Recognition of maestro heat-like repeat-containing protein family member 7 by a helical minibinder

The target is maestro heat-like repeat-containing protein family member 7 from the turtle Chrysemys picta bellii; the chain studied may be one domain of it.

Target sequence: MDDGSILEAISAVQNLLQSLDGSELTSVARKLIPLFDAVRPQVRSAAIMLFTELLNTVKRRQKPLLQEEVTRSLVPLLLHLQDEDPDVGKRCQKALAGCFQLLGWSCPKQINSKKAWHTHPRVVDKICQHSVLKLKSVSDILLQCLDHLQSPQAPIRRAAAIFIGCTVQSSEPAMVRQEKELILQCK

Starting binder sequence: MLSPFDILAALASYDPKSGRSSRDVKKKARELLPLAESSPDSDDGEILVILFEIFLAVFDRVIRRSRRR

Computed backbone of the complex, before any changes:
């Protein structure tokens, strides 16, 4: 009933994104990120598409204002590359390319393959190192990973476990203890 | 029956030359926002709220810009 209506509404407001100021851009980006985990795949796909379009319309002077929210989007987008809905996965690829461009990173070719990114720990290491520097806290990233261990989608649960494993292998001992403590609390 | 998404698409497509007041369009959008917020179990409601907030935030700027041309 509403699937085509959601996409049509987004198309109608897409051109308005150019008119948002910096605080409005960051507010919209922040509100979209939880919807990457929405129950309906059409909502996940729409939120990721709107996030990508927001990144495409941001002006060069505004890019620093979005770095925190882009950083917070990286884990959900990486994990949802494994989303069972093929449109969600494709839109995650485009969103990640926009994120890496905004952050000034080269986009790994592994992002273009649904199977490959989570077997390449350099992407995970870079995201973790960046998140520690930018957010000055590992707890947000750890909580995102732990939330995705509860995903109704098995491929996403497995990707989250792989991501956590990669962080354990390359993280500081304090981060590893915090990860273990949070995992035990989820039981 | 028109969904709130269809109504938002129509409001965002507003043409100043249509004869409809931009003030009435903005008022209609503000009246519909609480209905989107009252859908507590629906992620559809959350994305609808975001879309209405985008529209409301910039509508006056877009109208002012089109009138100056």
């Amino acid at each position: 009933m509403d699937d085509g209506s959601i996409l049509e509404a987004i198309s109608a407001v897409q051109n308005l994104l150019q008119s948002l100021d910096g605080s409005e851009l960051t507010s919209v980006a922040r509100k979209l990120i939880p919807l990457f985990d929405a129950v309906r795949p059409q909502v996940r796909s729409a939120a990721i598409m709107l996030f990508t379009e927001l990144l495409n319309t941001v002006k060069r002077r505004q890019k620093p204002l979005l770095q925190e929210e882009v950083t917070r989007s990286l884990v959900p987008l990486l994990l949802h590359l494994q989303d069972e809905d093929p449109d969600v996965g494709k839109r995650c690829q485009k969103a990640l390319a926009g994120c890496f461009q905004l952050l000034g990173w080269s986009c790994p070719k592994q992002i273009n393959s649904k199977k490959a990114w989570h077997t390449h720990p350099r992407v995970v290491d870079k995201i973790c190192q960046h998140s520690v520097l930018k957010l000055k806290s590992v707890s947000d990233i750890l909580l995102q990973c732990l939330d995705h261990l509860q995903s109704p989608q098995a491929p996403i649960r497995r990707a989250a476990a792989i991501f956590i494993g990669c962080t354990v292998q390359s993280s500081e001992p304090a981060m590893v203890r915090q990860e273990k403590e949070l995992i035990l609390q989820c039981k | 029956m028109l969904s709130p998404f269809d109504i938002l698409a129509a409001l965002a497509s507003y043409d100043p030359k249509s004869g409809r007041s931009s003030r009435d369009v903005k008022k209609k959008a503000r009246e519909l926002l609480p209905l989107a917020e009252s859908s507590p179990d629906s992620d559809d409601g959350e994305i609808l709220v975001i879309l209405f907030e985008i529209f409301l935030a910039v509508f006056d700027r877009v109208i002012r810009r089109s009138r100056r041309r």

All structures and all effects on binding described here are computed with a structure prediction model; none is measured.

1. When introduced into this binder, p.Asp6Arg is predicted to improve binding to the target. Residue 6 lies in the binder's first helix. The original Asp6 hydrogen-bonds to target Ser5 but sits close to target Glu8, which carries the same negative charge. In the mutant, Arg6 keeps a hydrogen bond to Ser5, packs against it, and forms salt bridges with target Asp2 and Glu8. Binder Ala9, one turn further along, now also packs on Glu8. The likely reason for the gain is charge: a positive side chain suits this acidic patch, where a negative one is repelled. The mutation is carried forward, and the mutant becomes the working design.

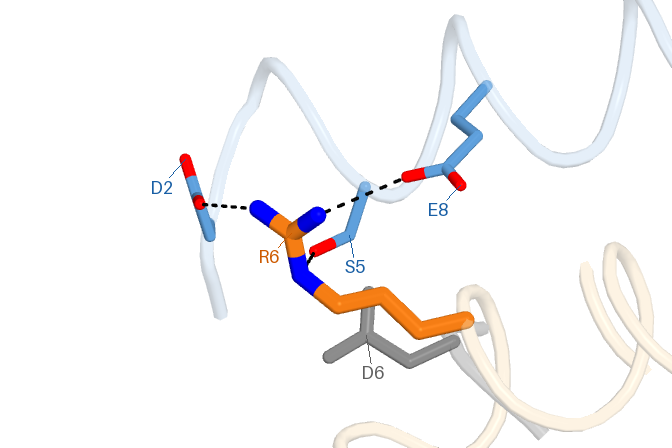
p.Asp6Arg in the modelled complex, with the old side chain in gray, the new one in orange, and target residues Asp2, Ser5 and Glu8 in blue. The close-ups each come from a single predicted structure, whose polar contacts are dashed; the discussion ignores those that don't recur across predictions.

2. When p.Val58Leu is introduced into the working design, binding to the target is predicted to be greatly weakened. Val58 lies in the binder's third helix, where it packs on target Leu16, Ser19 and Leu20. The model finds no placement of the mutant that it trusts, so the contacts of Leu58 cannot be described. Both side chains are nonpolar and differ mainly in size, which suggests that this part of the interface has little room for a larger group. The mutation is dropped.

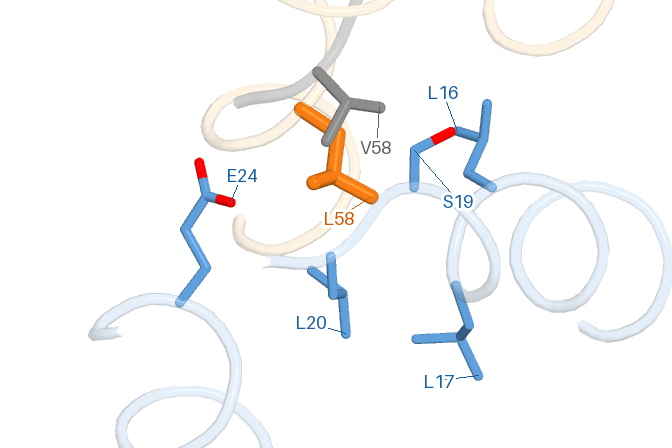
p.Val58Leu and its surroundings at the interface, with target residues Leu16, Leu17, Ser19, Leu20 and Glu24.

3. When introduced into this binder, p.Ile47Asn is predicted to impair binding to the target severely. Ile47, also in the third helix, packs on target Leu35, Ala46 and Ala47, an entirely nonpolar set of neighbours. With asparagine in its place, the predicted complex loses its definition, and no reliable contacts can be read from it. A plausible cause is polarity: the amide of asparagine gains nothing from these neighbours, and the greasy surface of isoleucine is lost. The working design is unchanged.

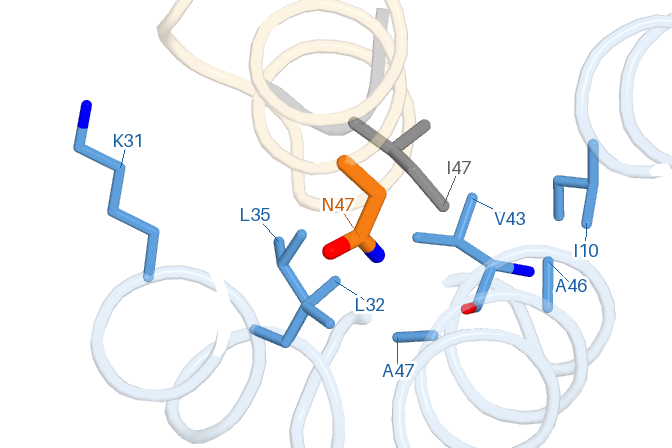
p.Ile47Asn, with the mutant superimposed on the earlier pose, near target residues Ile10, Lys31, Leu32, Leu35, Val43, Ala46 and Ala47.

4. When p.Glu46Arg/p.Val58Leu is introduced into the working design, binding to the target is predicted to be much weakened. Both residues are in the third helix. Before mutation, Glu46 packs on target Leu35, while Val58 packs on Leu16, Ser19 and Leu20. Neither new side chain can be placed with confidence. Since p.Val58Leu alone is already predicted to be strongly harmful, it may account for the whole loss, perhaps again through its size. The effect of p.Glu46Arg remains unknown. Neither mutation is kept.

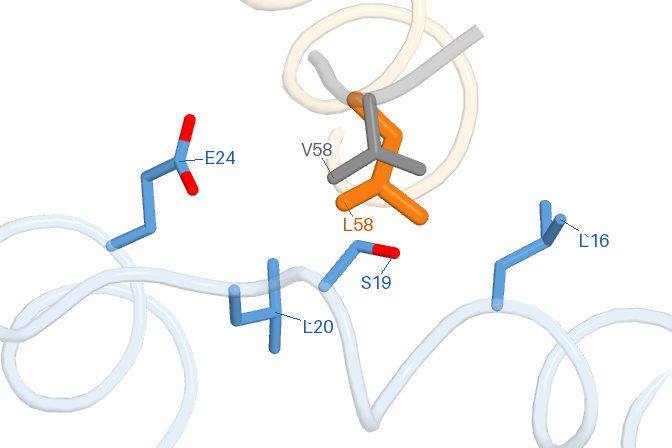
p.Val58Leu, as found in the double mutant, with target residues Leu16, Ser19, Leu20 and Glu24.

5. When introduced into this binder, p.Ser3Pro is predicted to impair binding to the target. The loss is plain, though not of the largest kind. Ser3 lies in the loop that precedes the first helix and makes only marginal contact with target Ser5. Pro3 makes no lasting contact with the target at all. Proline lacks the hydroxyl group of serine, so a little polar character is lost next to a polar neighbour, but so slight a contact seems too small to explain the result fully. Ser3 is retained.

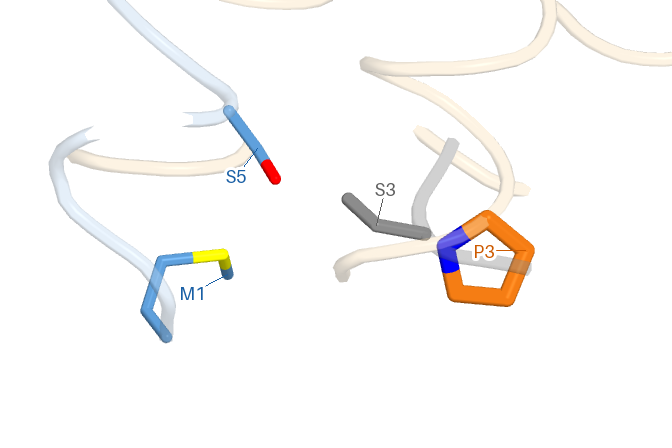
p.Ser3Pro in the loop before the first helix, with target residues Met1 and Ser5.

6. When p.Ile47Ala/p.Leu51Ile is introduced into the working design, binding to the target is predicted to be greatly weakened. The two positions are one turn apart in the third helix. Ile47 packs on target Leu35, Ala46 and Ala47; Leu51 packs on Ala9, Ile10 and Val13. The mutant has no dependable predicted pose. Alanine is much smaller than isoleucine and probably gives up nonpolar contact, whereas isoleucine matches leucine in size and differs only in shape. The two mutations come together, however, so the loss cannot be assigned to either. Both are discarded.

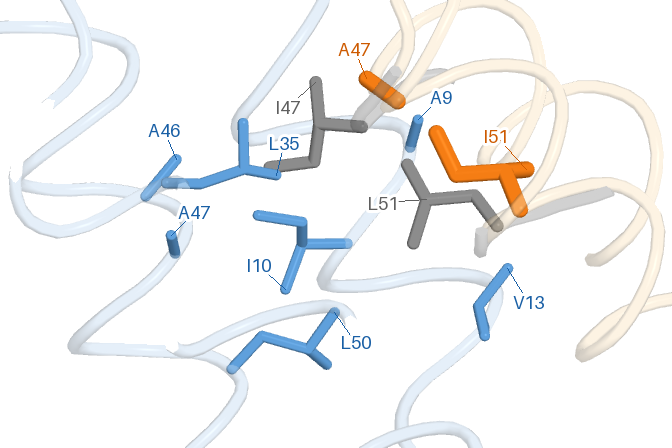
p.Ile47Ala/p.Leu51Ile, superimposed on the earlier pose, with target residues Ala9, Ile10, Val13, Leu35, Ala46, Ala47 and Leu50.

7. When introduced into this binder, p.Phe5Leu is predicted to impair binding to the target severely. Phe5 is at the start of the first helix, where its ring packs on target Ser5, Ile6 and Ala9. Leucine is also nonpolar, yet the model no longer settles on a binding arrangement. The difference lies in size and aromaticity, so the broad ring of phenylalanine appears to matter here beyond its greasiness alone. Phe5 stays in the working design.

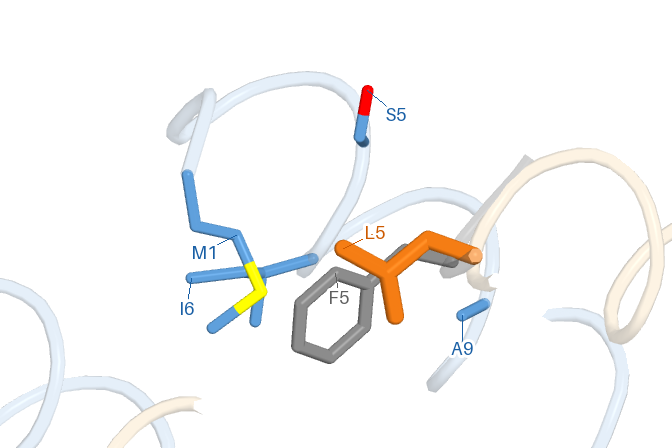
p.Phe5Leu at the start of the first helix, with target residues Met1, Ser5, Ile6 and Ala9.

8. When p.Asp43Trp/p.Ile47Phe is introduced into the working design, binding to the target is predicted to be much weakened. Asp43, near the start of the third helix, packs on target Ala38 and Val43, and its side chain hydrogen-bonds to the backbone of Val39. Ile47 packs on Leu35, Ala46 and Ala47. Neither aromatic replacement has a trustworthy position in the model. Tryptophan cannot reproduce the charge of aspartate, and both new side chains are larger than the old ones; either feature could contribute. The mutations are not separated, so neither can be blamed alone. The working design stands.

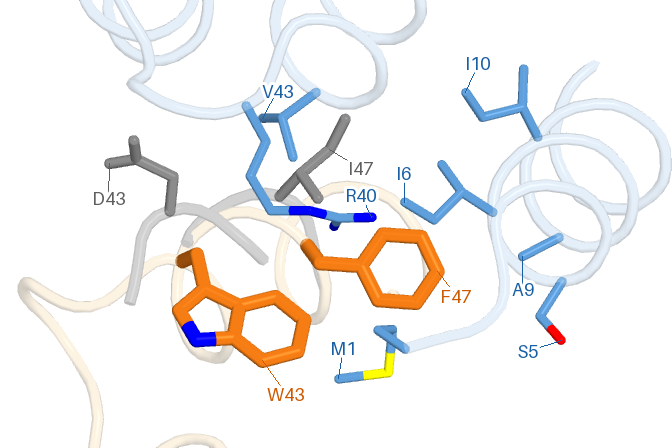
p.Asp43Trp/p.Ile47Phe, superimposed on the earlier pose, with target residues including Ile6, Ala9, Ile10, Arg40 and Val43.

9. When introduced into this binder, p.Leu51Val is predicted to impair binding to the target severely. Leu51 is in the middle of the third helix and packs on target Ala9, Ile10 and Val13. Valine keeps the nonpolar character but is smaller, and the complex is no longer predicted with any certainty. It seems that valine is too short to fill the space that leucine occupies between these residues. Leu51 is retained.

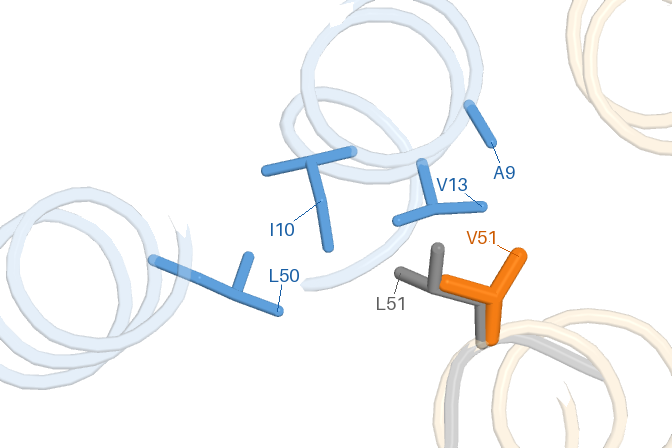
p.Leu51Val in the third helix, with target residues Ala9, Ile10, Val13 and Leu50.

10. When p.Leu51Tyr is introduced into the working design, binding to the target is predicted to be greatly weakened. The starting contacts are those just described, with Ala9, Ile10 and Val13 of the target. Tyrosine changes the side chain in the opposite direction: it is larger, aromatic, and carries a polar hydroxyl group. Once more the model offers no pose worth interpreting. Together with p.Leu51Val, this suggests a site that tolerates neither a smaller nor a much bulkier group. The mutation is rejected.

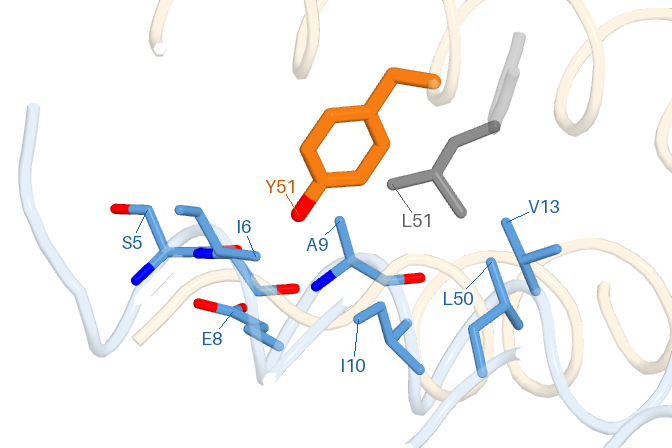
p.Leu51Tyr, superimposed on the earlier pose, with target residues Ser5, Ile6, Glu8, Ala9, Ile10, Val13 and Leu50.

11. When introduced into this binder, p.Phe5Pro is predicted to impair binding to the target severely. Phe5 packs on target Ser5, Ile6 and Ala9, as before. Proline has a much smaller side chain and no aromatic ring, and the predicted complex again becomes too uncertain to yield contacts. Leucine and proline have in common that they lack the ring, which supports the inference that its size and aromatic character are needed. Phe5 remains in place.

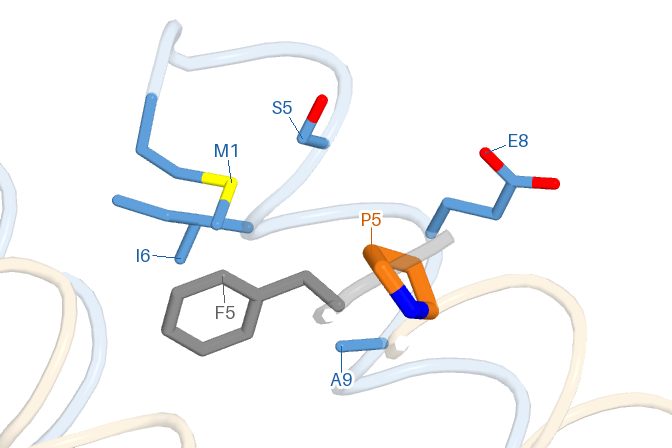
p.Phe5Pro at the start of the first helix, with target residues Met1, Ser5, Ile6, Glu8 and Ala9.

12. When p.Ser21Gly is introduced into the working design, binding to the target is predicted to be weakened, plainly but not drastically. Ser21 lies in a loop of the binder and has no stable contact with the target, and neither has Gly21. The mutation removes a small polar side chain that points to no partner on the target. The contacts therefore do not explain the loss. Ser21 is kept.

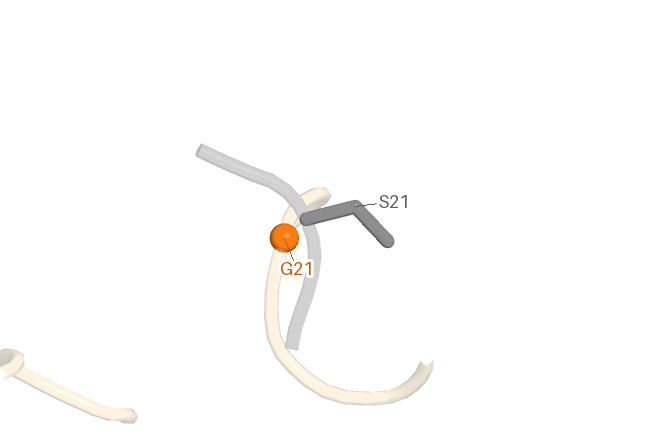
p.Ser21Gly in its binder loop, where no target residue lies close enough to be drawn.

13. When introduced into this binder, p.Asp44Glu/p.Phe52Leu is predicted to improve binding to the target greatly. Both residues are in the third helix. Asp44 packs on target Met1 and forms a salt bridge with Arg40. Glu44 keeps that salt bridge and packs on Ile6 instead, although it comes close to the like charge of Asp2. Phe52 has no steady contact with the target, nor does Leu52. Elsewhere, binder Asp41 gains a salt bridge with Arg40, and Ile47 now packs on Val43 rather than Ala46. The longer acidic side chain may help by reaching Ile6 while still pairing with Arg40, but the two mutations are never tested apart, and the share of each is unknown. Both are carried forward in a new working design.

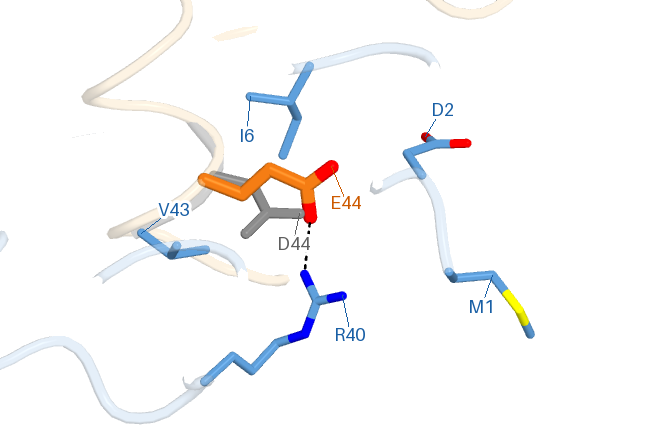
p.Asp44Glu, as found in the double mutant, with target residues Met1, Asp2, Ile6, Arg40 and Val43.

14. When p.Ile47Asn is introduced into the working design, binding to the target is predicted to be greatly weakened. This mutation has been seen before, but its background is now different: Ile47 packs on target Val43. The result is the same, and asparagine leaves the model without a credible complex. A polar side chain is again a poor match for a nonpolar neighbour, which probably explains why the improved background does not rescue it. Ile47 is retained.

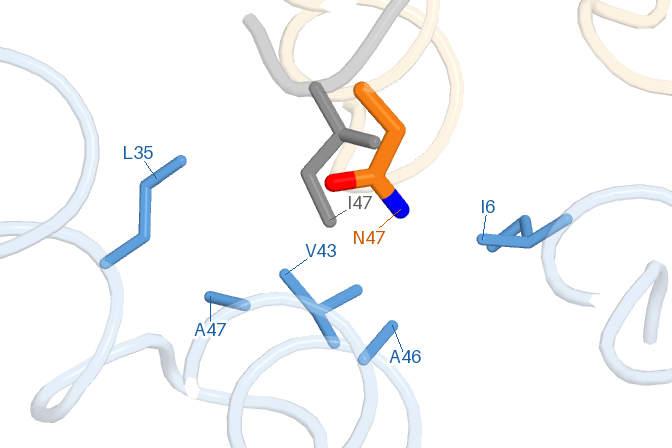
p.Ile47Asn in the newer background, superimposed on the earlier pose, with target residues Ile6, Leu35, Val43, Ala46 and Ala47.

15. When introduced into this binder, p.Leu48Met is predicted to have essentially no effect on binding to the target. Leu48 is in the third helix, next to Ile47, but it makes no stable contact with the target, and the same is true of Met48. Both side chains are nonpolar and similar in size, so a neutral result is unsurprising. The working design keeps leucine.

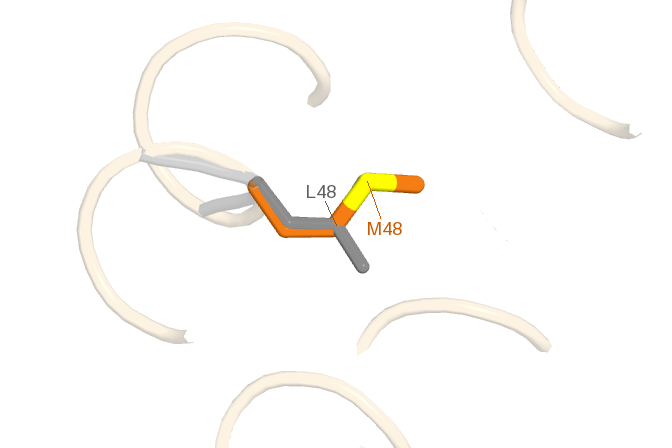
p.Leu48Met in the third helix, where no target residue lies close enough to be drawn.

16. When p.Glu46Gly/p.Ile47Asn is introduced into the working design, binding to the target is predicted to be much weakened. Glu46 packs on target Leu35 and Ile47 on Val43; after mutation, neither position can be modelled reliably. Because p.Ile47Asn alone is predicted to be just as damaging in kind, its polarity may be sufficient to explain the loss. Glycine has no side chain with which to cover Leu35, but its own contribution cannot be isolated. Neither mutation is adopted.

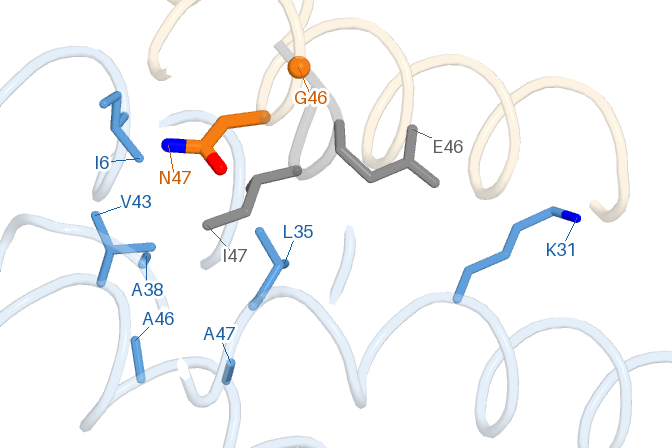
p.Glu46Gly/p.Ile47Asn, with target residues Ile6, Lys31, Leu35, Ala38, Val43, Ala46 and Ala47.

17. When introduced into this binder, p.Val62Leu is predicted to have essentially no effect on binding to the target. Val62 lies towards the end of the third helix and only grazes target Leu16 and Ser19. Leu62 touches Leu16 just as lightly. Both residues are nonpolar, and with so little contact at stake the extra size probably has no consequence. Valine is kept.

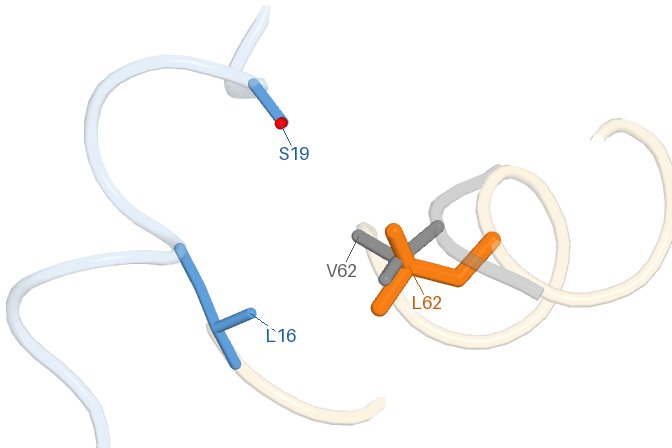
p.Val62Leu towards the end of the third helix, with target residues Leu16 and Ser19.

The best design overall is thus the one reached with mutant 13, which carries p.Asp6Arg/p.Asp44Glu/p.Phe52Leu. It is predicted to bind far better than the starting binder, and its modelled interface is confident.

Final binder sequence: MLSPFRILAALASYDPKSGRSSRDVKKKARELLPLAESSPDSDEGEILVILLEIFLAVFDRVIRRSRRR

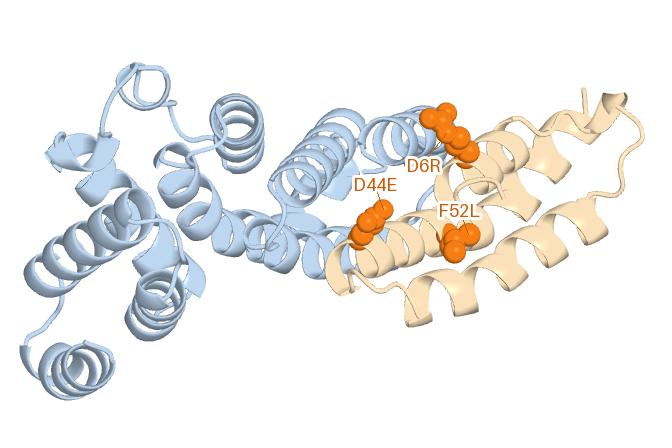
The whole final complex, with the target in pale blue, the binder in pale orange, and the side chains that differ from the starting design as orange spheres.

What this target wants from a binder, according to the predictions, is a nonpolar core framed by well-matched charges. In the core, the predictions favor phenylalanine at position 5, against target Ser5, Ile6 and Ala9; neither leucine nor proline replaces it. They favor leucine at 51, against Ala9, Ile10 and Val13, where valine and tyrosine both fail. At 58 valine is preferred to leucine, and at 47 a nonpolar isoleucine is preferred to asparagine in both backgrounds. Alanine and phenylalanine at 47, and isoleucine at 51, appear only in unfavorable double mutants, so their own effects remain open. Binder Ile50, Ile54 and Phe55 complete this nonpolar face but are not tested.

Around the core, charge should oppose charge. A basic residue at 6 suits target Glu8, and an acidic residue at 44 pairs with Arg40. Glutamate at 44 belongs to the favored design, though its benefit is not separated from that of p.Phe52Leu. Binder Glu53 and Arg61, which form salt bridges with target Lys31 and with Asp21 and Glu24 respectively, are also worth keeping, although they are untested. Asp43 bonds to the backbone of Val39, and its loss is seen only alongside another mutation.

The predictions advise against polar groups facing the nonpolar core, against changes of size at 51 and 58, and against acidic side chains beside Glu8. Positions away from the target are not automatically free: Leu48 accepts methionine, but p.Ser21Gly is unfavorable for reasons the contacts do not show.